User: The target is the C-terminal domain of putative glutathione S-transferase C1183.02 from Schizosaccharomyces pombe.

Target sequence: NEVEEAEMLKWMCFINFDIVTPQNVRPWVGMFRGNIPYEEKPFKESATRAIDSLKIPNELVKDRTYLVGDRFTLADLFFGSLLRIFFNSIIDEKTRKELPHLTRYYITMFHQAKLETYFPLELPLTVT

Starting binder: MNLDLSDILKYLDNEDVPDDVLEEIQKFLSEKYGIPLFESSKYSREFIRRVLRHIVITYKKIFEN

In silico complex, binder last:
């Protein structure tokens, strides 16, 4: 319905323009994917900015299972897919402990996404 | 075949983009980036367009670095 559609778009807008910004994904994403040469200092600085930005959604999901209402929606699929990138690259065991609510949310969405969207379960939850 | 995300975004910026173009964009994104197909009977056309637009904007930031 329109209320749910608007709320989903609100979350997607927040994620798109407040979390997944050029400042938060560049240059570490390009380095991780092999598109540009690896350089430790800019990798770590941009990764740190990205992790710091995740502290807000970590608090926002503290007391909810899903972003919209009580069910898995496109908002969760969008966010979960993007979180897969972070959790497979720059979020290690120490960082997961600093983001406990977001980690719980991601694990839930990873399993939910397989059940509803055939999203691969084989993504590692851990980076050593 | 040679669509890039910038070309797709130009289509999605148009509120009057044809339905068959929206469907093709959704299939392309599904095949290339693993995004599931949306049930059009469940969601409004404008919602689908705006969702796809957000996906493309976000993925440009990630995949075009």
């Amino acid at each position: 319905n329109e209320v749910e559609e608007a709320e989903m778009l609100k979350w997607m807008c927040f994620i798109n323009f407040d979390i997944v910004t050029p400042q938060n994904v560049r240059p570490w994403v390009g380095m991780f994917r092999g598109n540009i040469p690896y350089e430790e200092k800019p990798f770590k600085e941009s990764a740190t900015r990205a992790i710091d930005s995740l502290k807000i959604p970590n608090e926002l999901v503290k007391d909810r299972t899903y972003l919209v209402g009580d069910r898995f929606t496109l908002a969760d699929l969008f966010f979960g897919s993007l979180l897969r990138i972070f959790f497979n690259s720059i979020i290690d065991e120490k960082t997961r402990k600093e983001l406990p609510h977001l980690t719980r949310y991601y694990i839930t969405m990873f399993h939910q996404a397989k059940l509803e969207t055939y999203f691969p379960l084989e993504l590692p939850l851990t980076v050593t | 075949m040679n669509l890039d995300l910038s070309d797709i975004l130009k289509y999605l910026d148009n509120e009057d983009v044809p339905d068959d173009v929206l469907e093709e964009i959704q299939k392309f994104l599904s095949e290339k980036y693993g995004i599931p197909l949306f049930e059009s009977s469940k969601y409004s056309r404008e919602f689908i367009r705006r969702v796809l637009r957000h996906i493309v904007i976000t993925y440009k930031k990630i995949f075009e670095n």

Expert: All structures and effects on binding here are a prediction model's estimates, not measurements.

User: Does Phe63Gln in the binder sacrifice binding strength?

Expert: Yes, the predicted loss is large. Phe63, near the end of the binder's third helix, rests against target Arg33 and forms a backbone hydrogen bond with it. Glutamine loses that bond and only grazes target Arg33 and Asn35. A flat ring probably suits the arginine better than a flexible amide does.

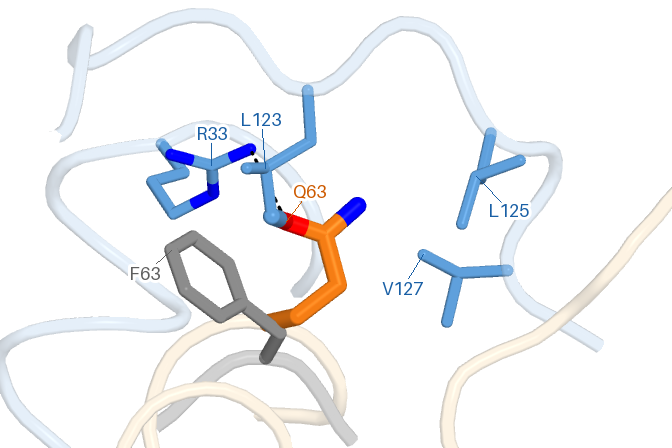
Phe63Gln beside target Arg33, with the old side chain gray, the new one orange and target residues blue. Each close-up shows one of several predicted models, with close polar atoms joined by dashes; the description keeps to bonds found in a majority of the models.

User: How does Ile57Gln change binding to the target?

Expert: It boosts predicted binding, and this mutant becomes the parent. Ile57, in the same helix, lies against target Asn16 and Phe17. Glutamine exchanges that packing for a hydrogen bond to Asn16, which plausibly explains the gain, since amides pair well with each other. Binder Pro36 also gains contact with target Tyr118.

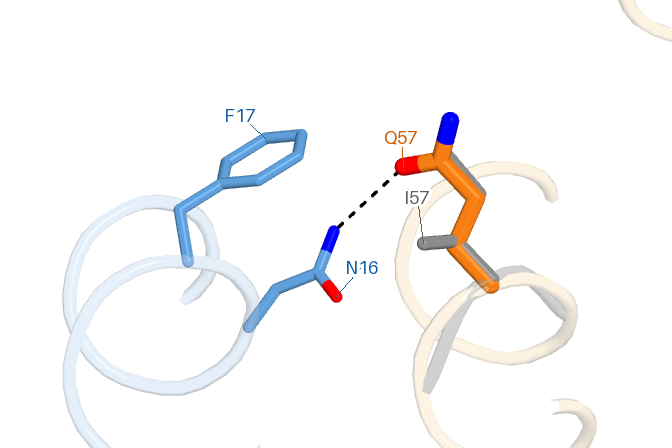
Ile57Gln with target Asn16 and Phe17.

User: Does Gly34Tyr improve binding?

Expert: No, it makes predicted binding worse. Gly34, in a binder loop, hardly reaches target Tyr118, whereas tyrosine settles against both Tyr118 and Phe119. However, the third helix loses contact with target Phe17, Thr21 and Leu82. The added bulk may shift the binder, or the loop may need glycine's flexibility.

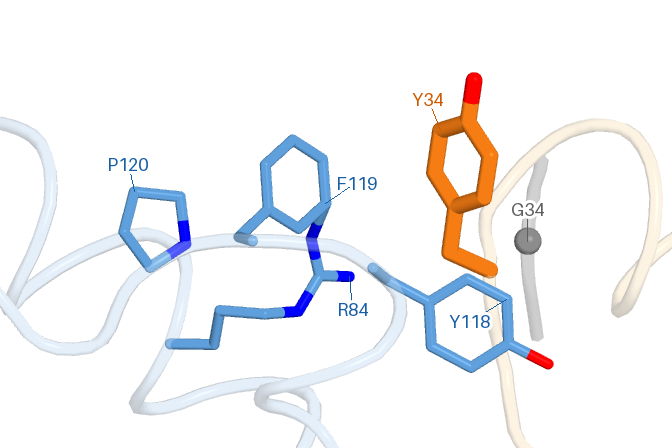
Gly34Tyr near target Tyr118 and Phe119.

User: Would the Lys61Gln mutant bind less well than the parent?

Expert: Yes, far less well, according to the prediction. From the third helix, Lys61 hydrogen-bonds to the side chain of target Asn16 and the backbone of Asn16 and Val20, while lying along Val20, Thr21 and Pro22. Of these, glutamine keeps only the Pro22 contact, though a backbone bond to target Arg26 survives. Lysine's reach and charged tip seem necessary to engage that cluster of oxygens.

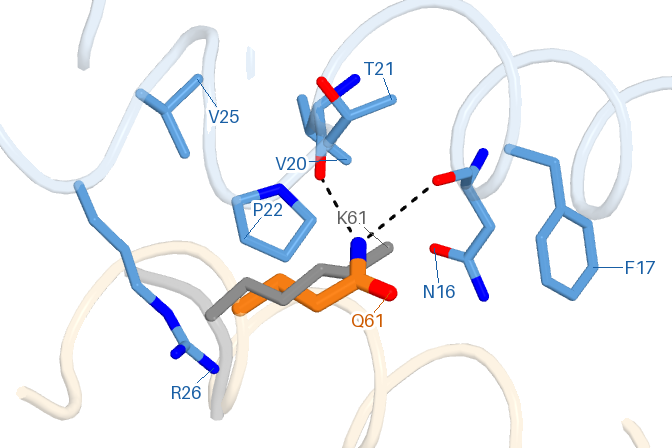
Lys61Gln with target Asn16, Val20, Thr21, Pro22 and Arg26.

User: Does binding get worse or better with Gln57His?

Expert: Worse, the model suggests, so Gln57 stays. The parent's glutamine hydrogen-bonds to target Asn16, which histidine only brushes. Histidine can form hydrogen bonds too, but its shorter, stiffer side chain apparently cannot place a suitable atom here.

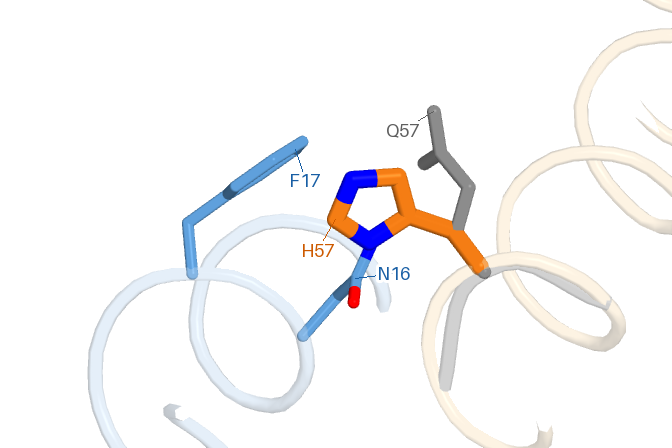
Gln57His beside target Asn16 and Phe17.

User: Does Ile55Val cost any binding strength?

Expert: No, predicted strength is about the same, and the parent keeps Ile55. Both side chains reach target Phe78 from the third helix. Valine is also branched and nonpolar, so isoleucine's extra carbon seems to add little.

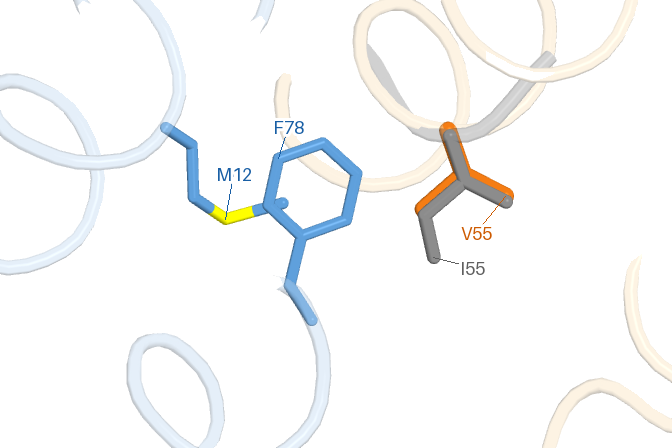
Ile55Val with target Met12 and Phe78.

User: Briefly, what do Gly34Trp, Ile55Leu and Tyr59Lys together do to binding?

Expert: They severely erode predicted binding, and the model cannot place the mutant reliably. In the parent, Gly34 skims target Tyr118, while Ile55 and Tyr59 in the third helix meet target Phe78 and Leu82. Tryptophan could crowd the loop, leucine changes the branching, and lysine brings charge to a nonpolar patch. Their separate effects are unknown.

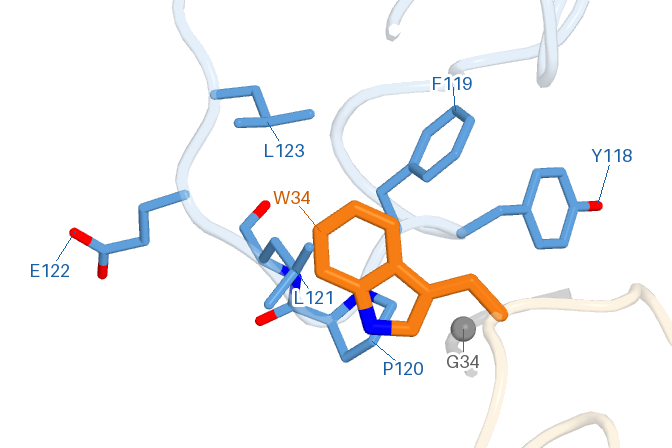
Gly34Trp near target Tyr118 and Phe119, with the mutant laid onto the parent's pose.

User: Does His54Phe strengthen binding?

Expert: No, it is predicted to make binding much worse. His54, in the third helix, sits against target Met12, Cys13 and Phe17 and hydrogen-bonds to Asn16. Phenylalanine touches Leu9, Met12, Cys13 and Asn16, but loses Phe17 and the hydrogen bond. The site probably needs a ring with a polar nitrogen, which extra nonpolar contact does not replace.

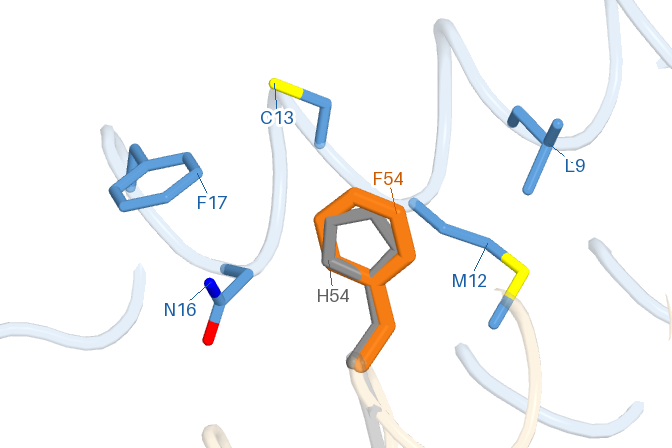
His54Phe among target Leu9, Met12, Cys13, Asn16 and Phe17.

User: Would Phe47Arg leave the binder weaker than the parent?

Expert: Yes, far weaker in the prediction, with no dependable bound arrangement. Phe47, early in the third helix, nestles among target Glu5, Met8, Leu9 and Leu74. Although arginine could in principle pair with Glu5, the site is mostly nonpolar, and burying a charge there is likely costly.

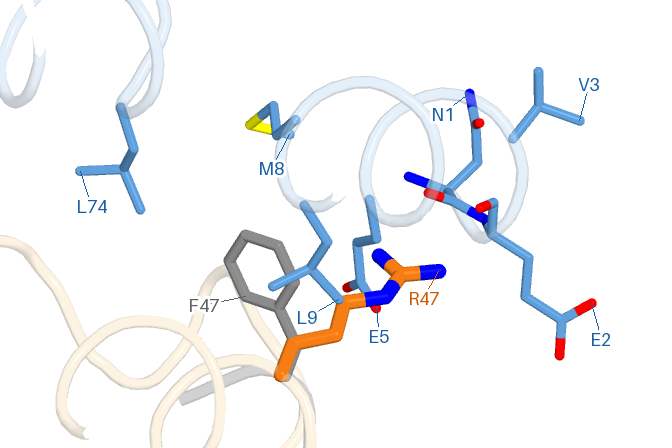
Phe47Arg near target Glu5, Met8, Leu9 and Leu74, with the mutant laid onto the parent's pose.

User: Is binding worse or better with Tyr33Glu, Phe38Leu and Phe47Asn?

Expert: Much worse, the model suggests, and it finds no convincing way to seat this mutant. Binder Tyr33, in the second helix, has no lasting target contact, while Phe38, in a loop, joins Phe47 against target Leu74. Putting polar asparagine in the nonpolar site at position 47 is a plausible cause, echoing arginine, but the other substitutions may contribute.

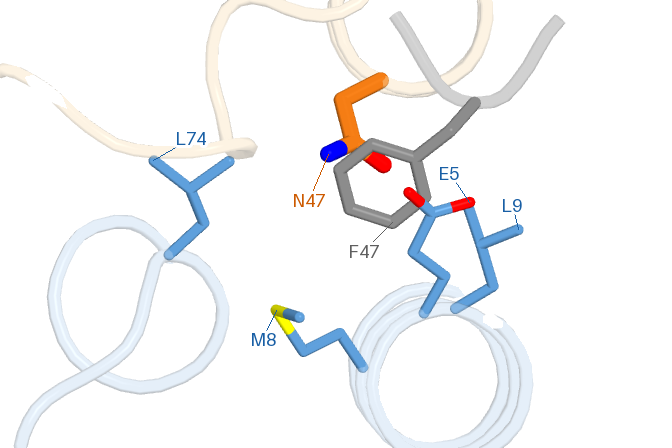
Phe47Asn near target Glu5, Met8, Leu9 and Leu74, with the mutant laid onto the parent's pose.

User: Do Pro36Phe, Ser44His and Asn65Gln sacrifice binding strength?

Expert: Yes, predicted strength falls sharply, and the binder's placement becomes uncertain. All three positions lie outside the helices. In the parent, Pro36 contacts target Leu77 and Tyr118, Ser44 hydrogen-bonds to target Glu5 through backbone and side chain, and Asn65 touches target Arg26 and makes a backbone bond with Asn35. Larger side chains could disturb any of these, so none can be singled out.

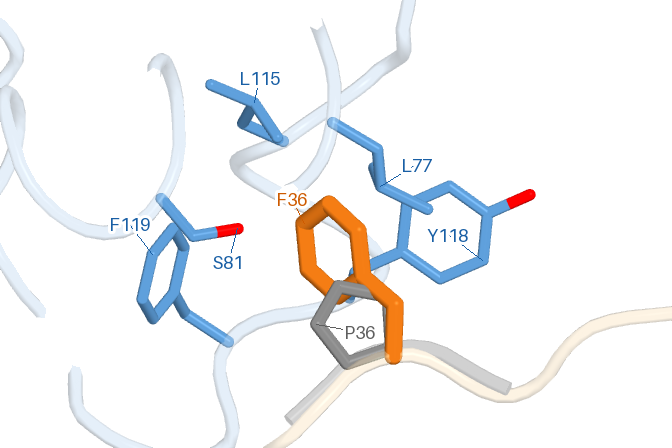
Pro36Phe near target Leu77 and Tyr118, with the mutant laid onto the parent's pose.

User: How do Leu37Lys, Phe47Met and Phe63Tyr change binding?

Expert: They erode predicted binding. Loop position 37 only grazes target Leu77 with either side chain. Met47 retains target Glu5, Met8 and Leu9 but lets go of Leu74, which binder Val51 picks up. Tyr63 keeps the Arg33 interactions and adds target Ile85, while binder Lys61 loses target Thr21. These modest changes do not clearly explain the decline.

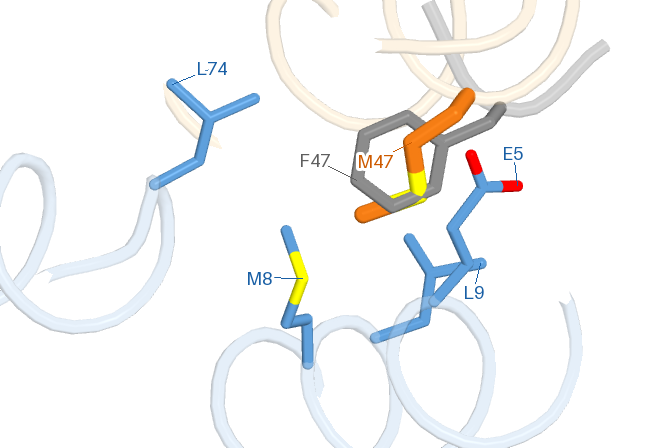
Phe47Met with target Glu5, Met8, Leu9 and Leu74.

User: Does Arg50Tyr improve binding?

Expert: No, predicted binding is far worse. Arg50, in the third helix, leans on target Leu9, and tyrosine does too, so the contacts leave the drop unexplained. Arginine's charge or flexibility may matter in some other way.

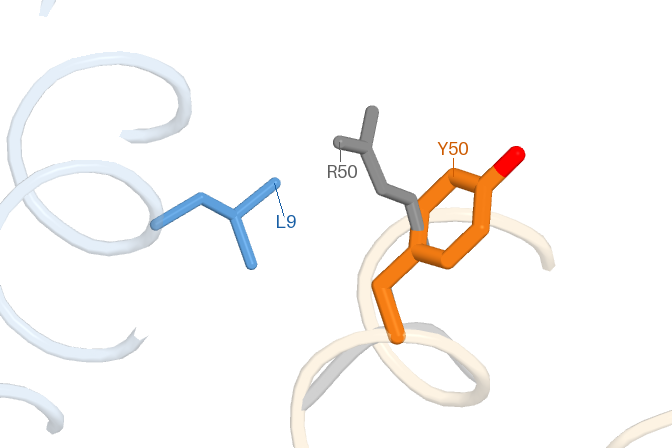
Arg50Tyr beside target Leu9.

User: Would a mutant with Phe38Leu, Arg50Phe and Glu64Met bind less well than the parent?

Expert: Yes, it is expected to bind less well. Leu38 still meets target Leu74, Phe50 still meets target Leu9, and position 64, at the helix's end, still only skims target Arg26. Nearby packing rearranges, with binder Tyr43 and Phe47 losing Leu74 and Val51 gaining it. Losing Arg50 may hurt again, but this combination cannot establish that.

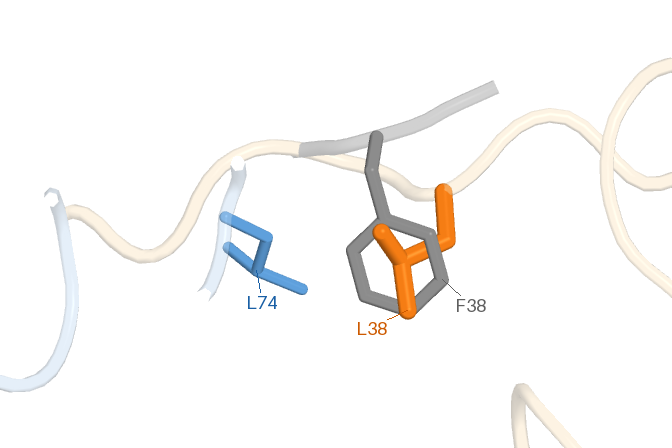
Phe38Leu beside target Leu74, with the parent laid onto the mutant's pose.

User: Does binding get worse or better with Phe47Met, Tyr59Phe and Phe63Gln?

Expert: Far worse, by the prediction. Met47 again gives up target Leu74, and Phe59 moves from target Leu82 to Ile85. Gln63 loses the backbone bond and close contact with target Arg33. Phe63Gln is the likeliest cause, given its large effect alone in the starting binder, though the others could add to it.

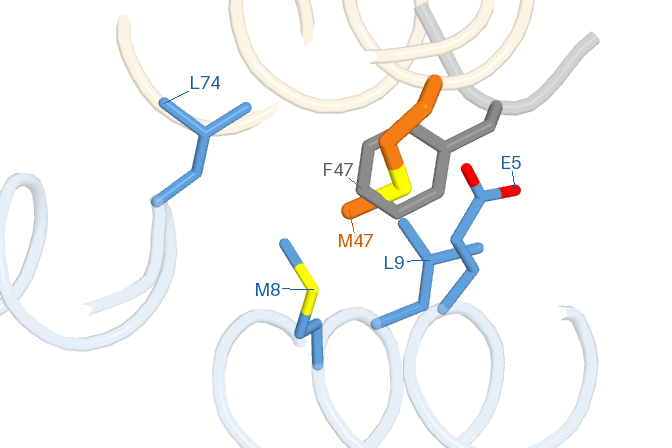
Phe47Met among target Glu5, Met8, Leu9 and Leu74.

User: Do Val21Ile, Phe47Met and Val51Ala sacrifice binding strength?

Expert: No, predicted strength improves, and this mutant becomes the parent. Binder position 21, in the second helix, makes no steady target contact before or after. Met47 holds target Glu5, Met8 and Leu9 but releases Leu74. A helical turn away, Ala51 keeps valine's contact with target Met12 and adds Leu74. Binder Phe38 gains target Leu77, and Tyr43 gains a hydrogen bond to Leu74's backbone, although some contacts elsewhere lapse.

The slimmer pair may let the helix settle more snugly, but no substitution earns the credit alone. Phe47Met also appears in weaker mutants, so its effect may depend on its companions.

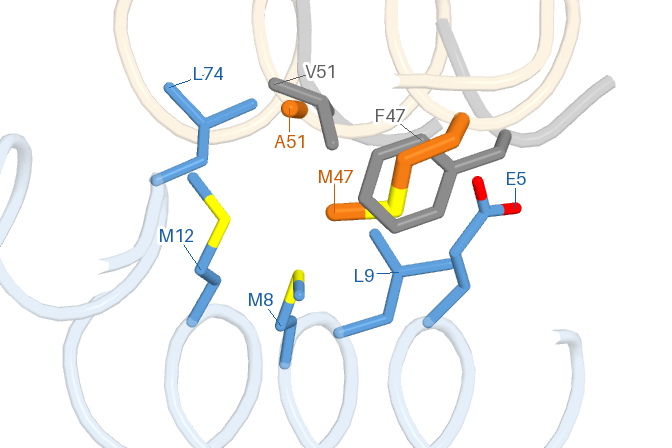
Phe47Met and Val51Ala with target Glu5, Met8, Leu9, Met12 and Leu74.

User: Which design is best overall?

Expert: The one carrying Val21Ile, Phe47Met, Val51Ala and Ile57Gln. It is predicted to bind far better than the starting binder, and its interface is modelled with confidence.

Final binder: MNLDLSDILKYLDNEDVPDDILEEIQKFLSEKYGIPLFESSKYSREMIRRALRHIVQTYKKIFEN

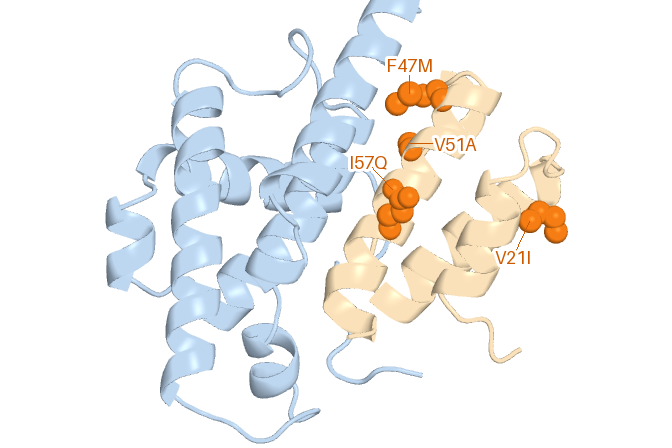
The whole final complex, with the target pale blue, the binder pale orange and side chains that differ from the start as orange spheres.

User: What does this target want from a binder?

Expert: The predictions favor a helix with nonpolar side chains at one end, a polar cluster in the middle and an aromatic ring at the other end. Binder position 47 needs a nonpolar side chain against target Met8 and Leu9, and methionine paired with alanine at 51 belongs to the best combination. Position 55 accepts isoleucine or valine against target Phe78.

In the middle, binder His54, Gln57, Thr58 and Lys61 all hydrogen-bond to target Asn16, and Lys61 also reaches the backbone of Val20. Phenylalanine at 63 suits target Arg33, and Arg50 is worth keeping, though the reason is unclear. The preceding loop adds support, with binder Pro36, Phe38 and Tyr43 covering target Leu74 and Leu77, and Ser44 bonding to target Glu5.

The predictions disfavor charged or strongly polar residues at 47, bulky rings at 34 and 50, glutamine at 61 or 63, and substitutions that break the hydrogen bonds around target Asn16.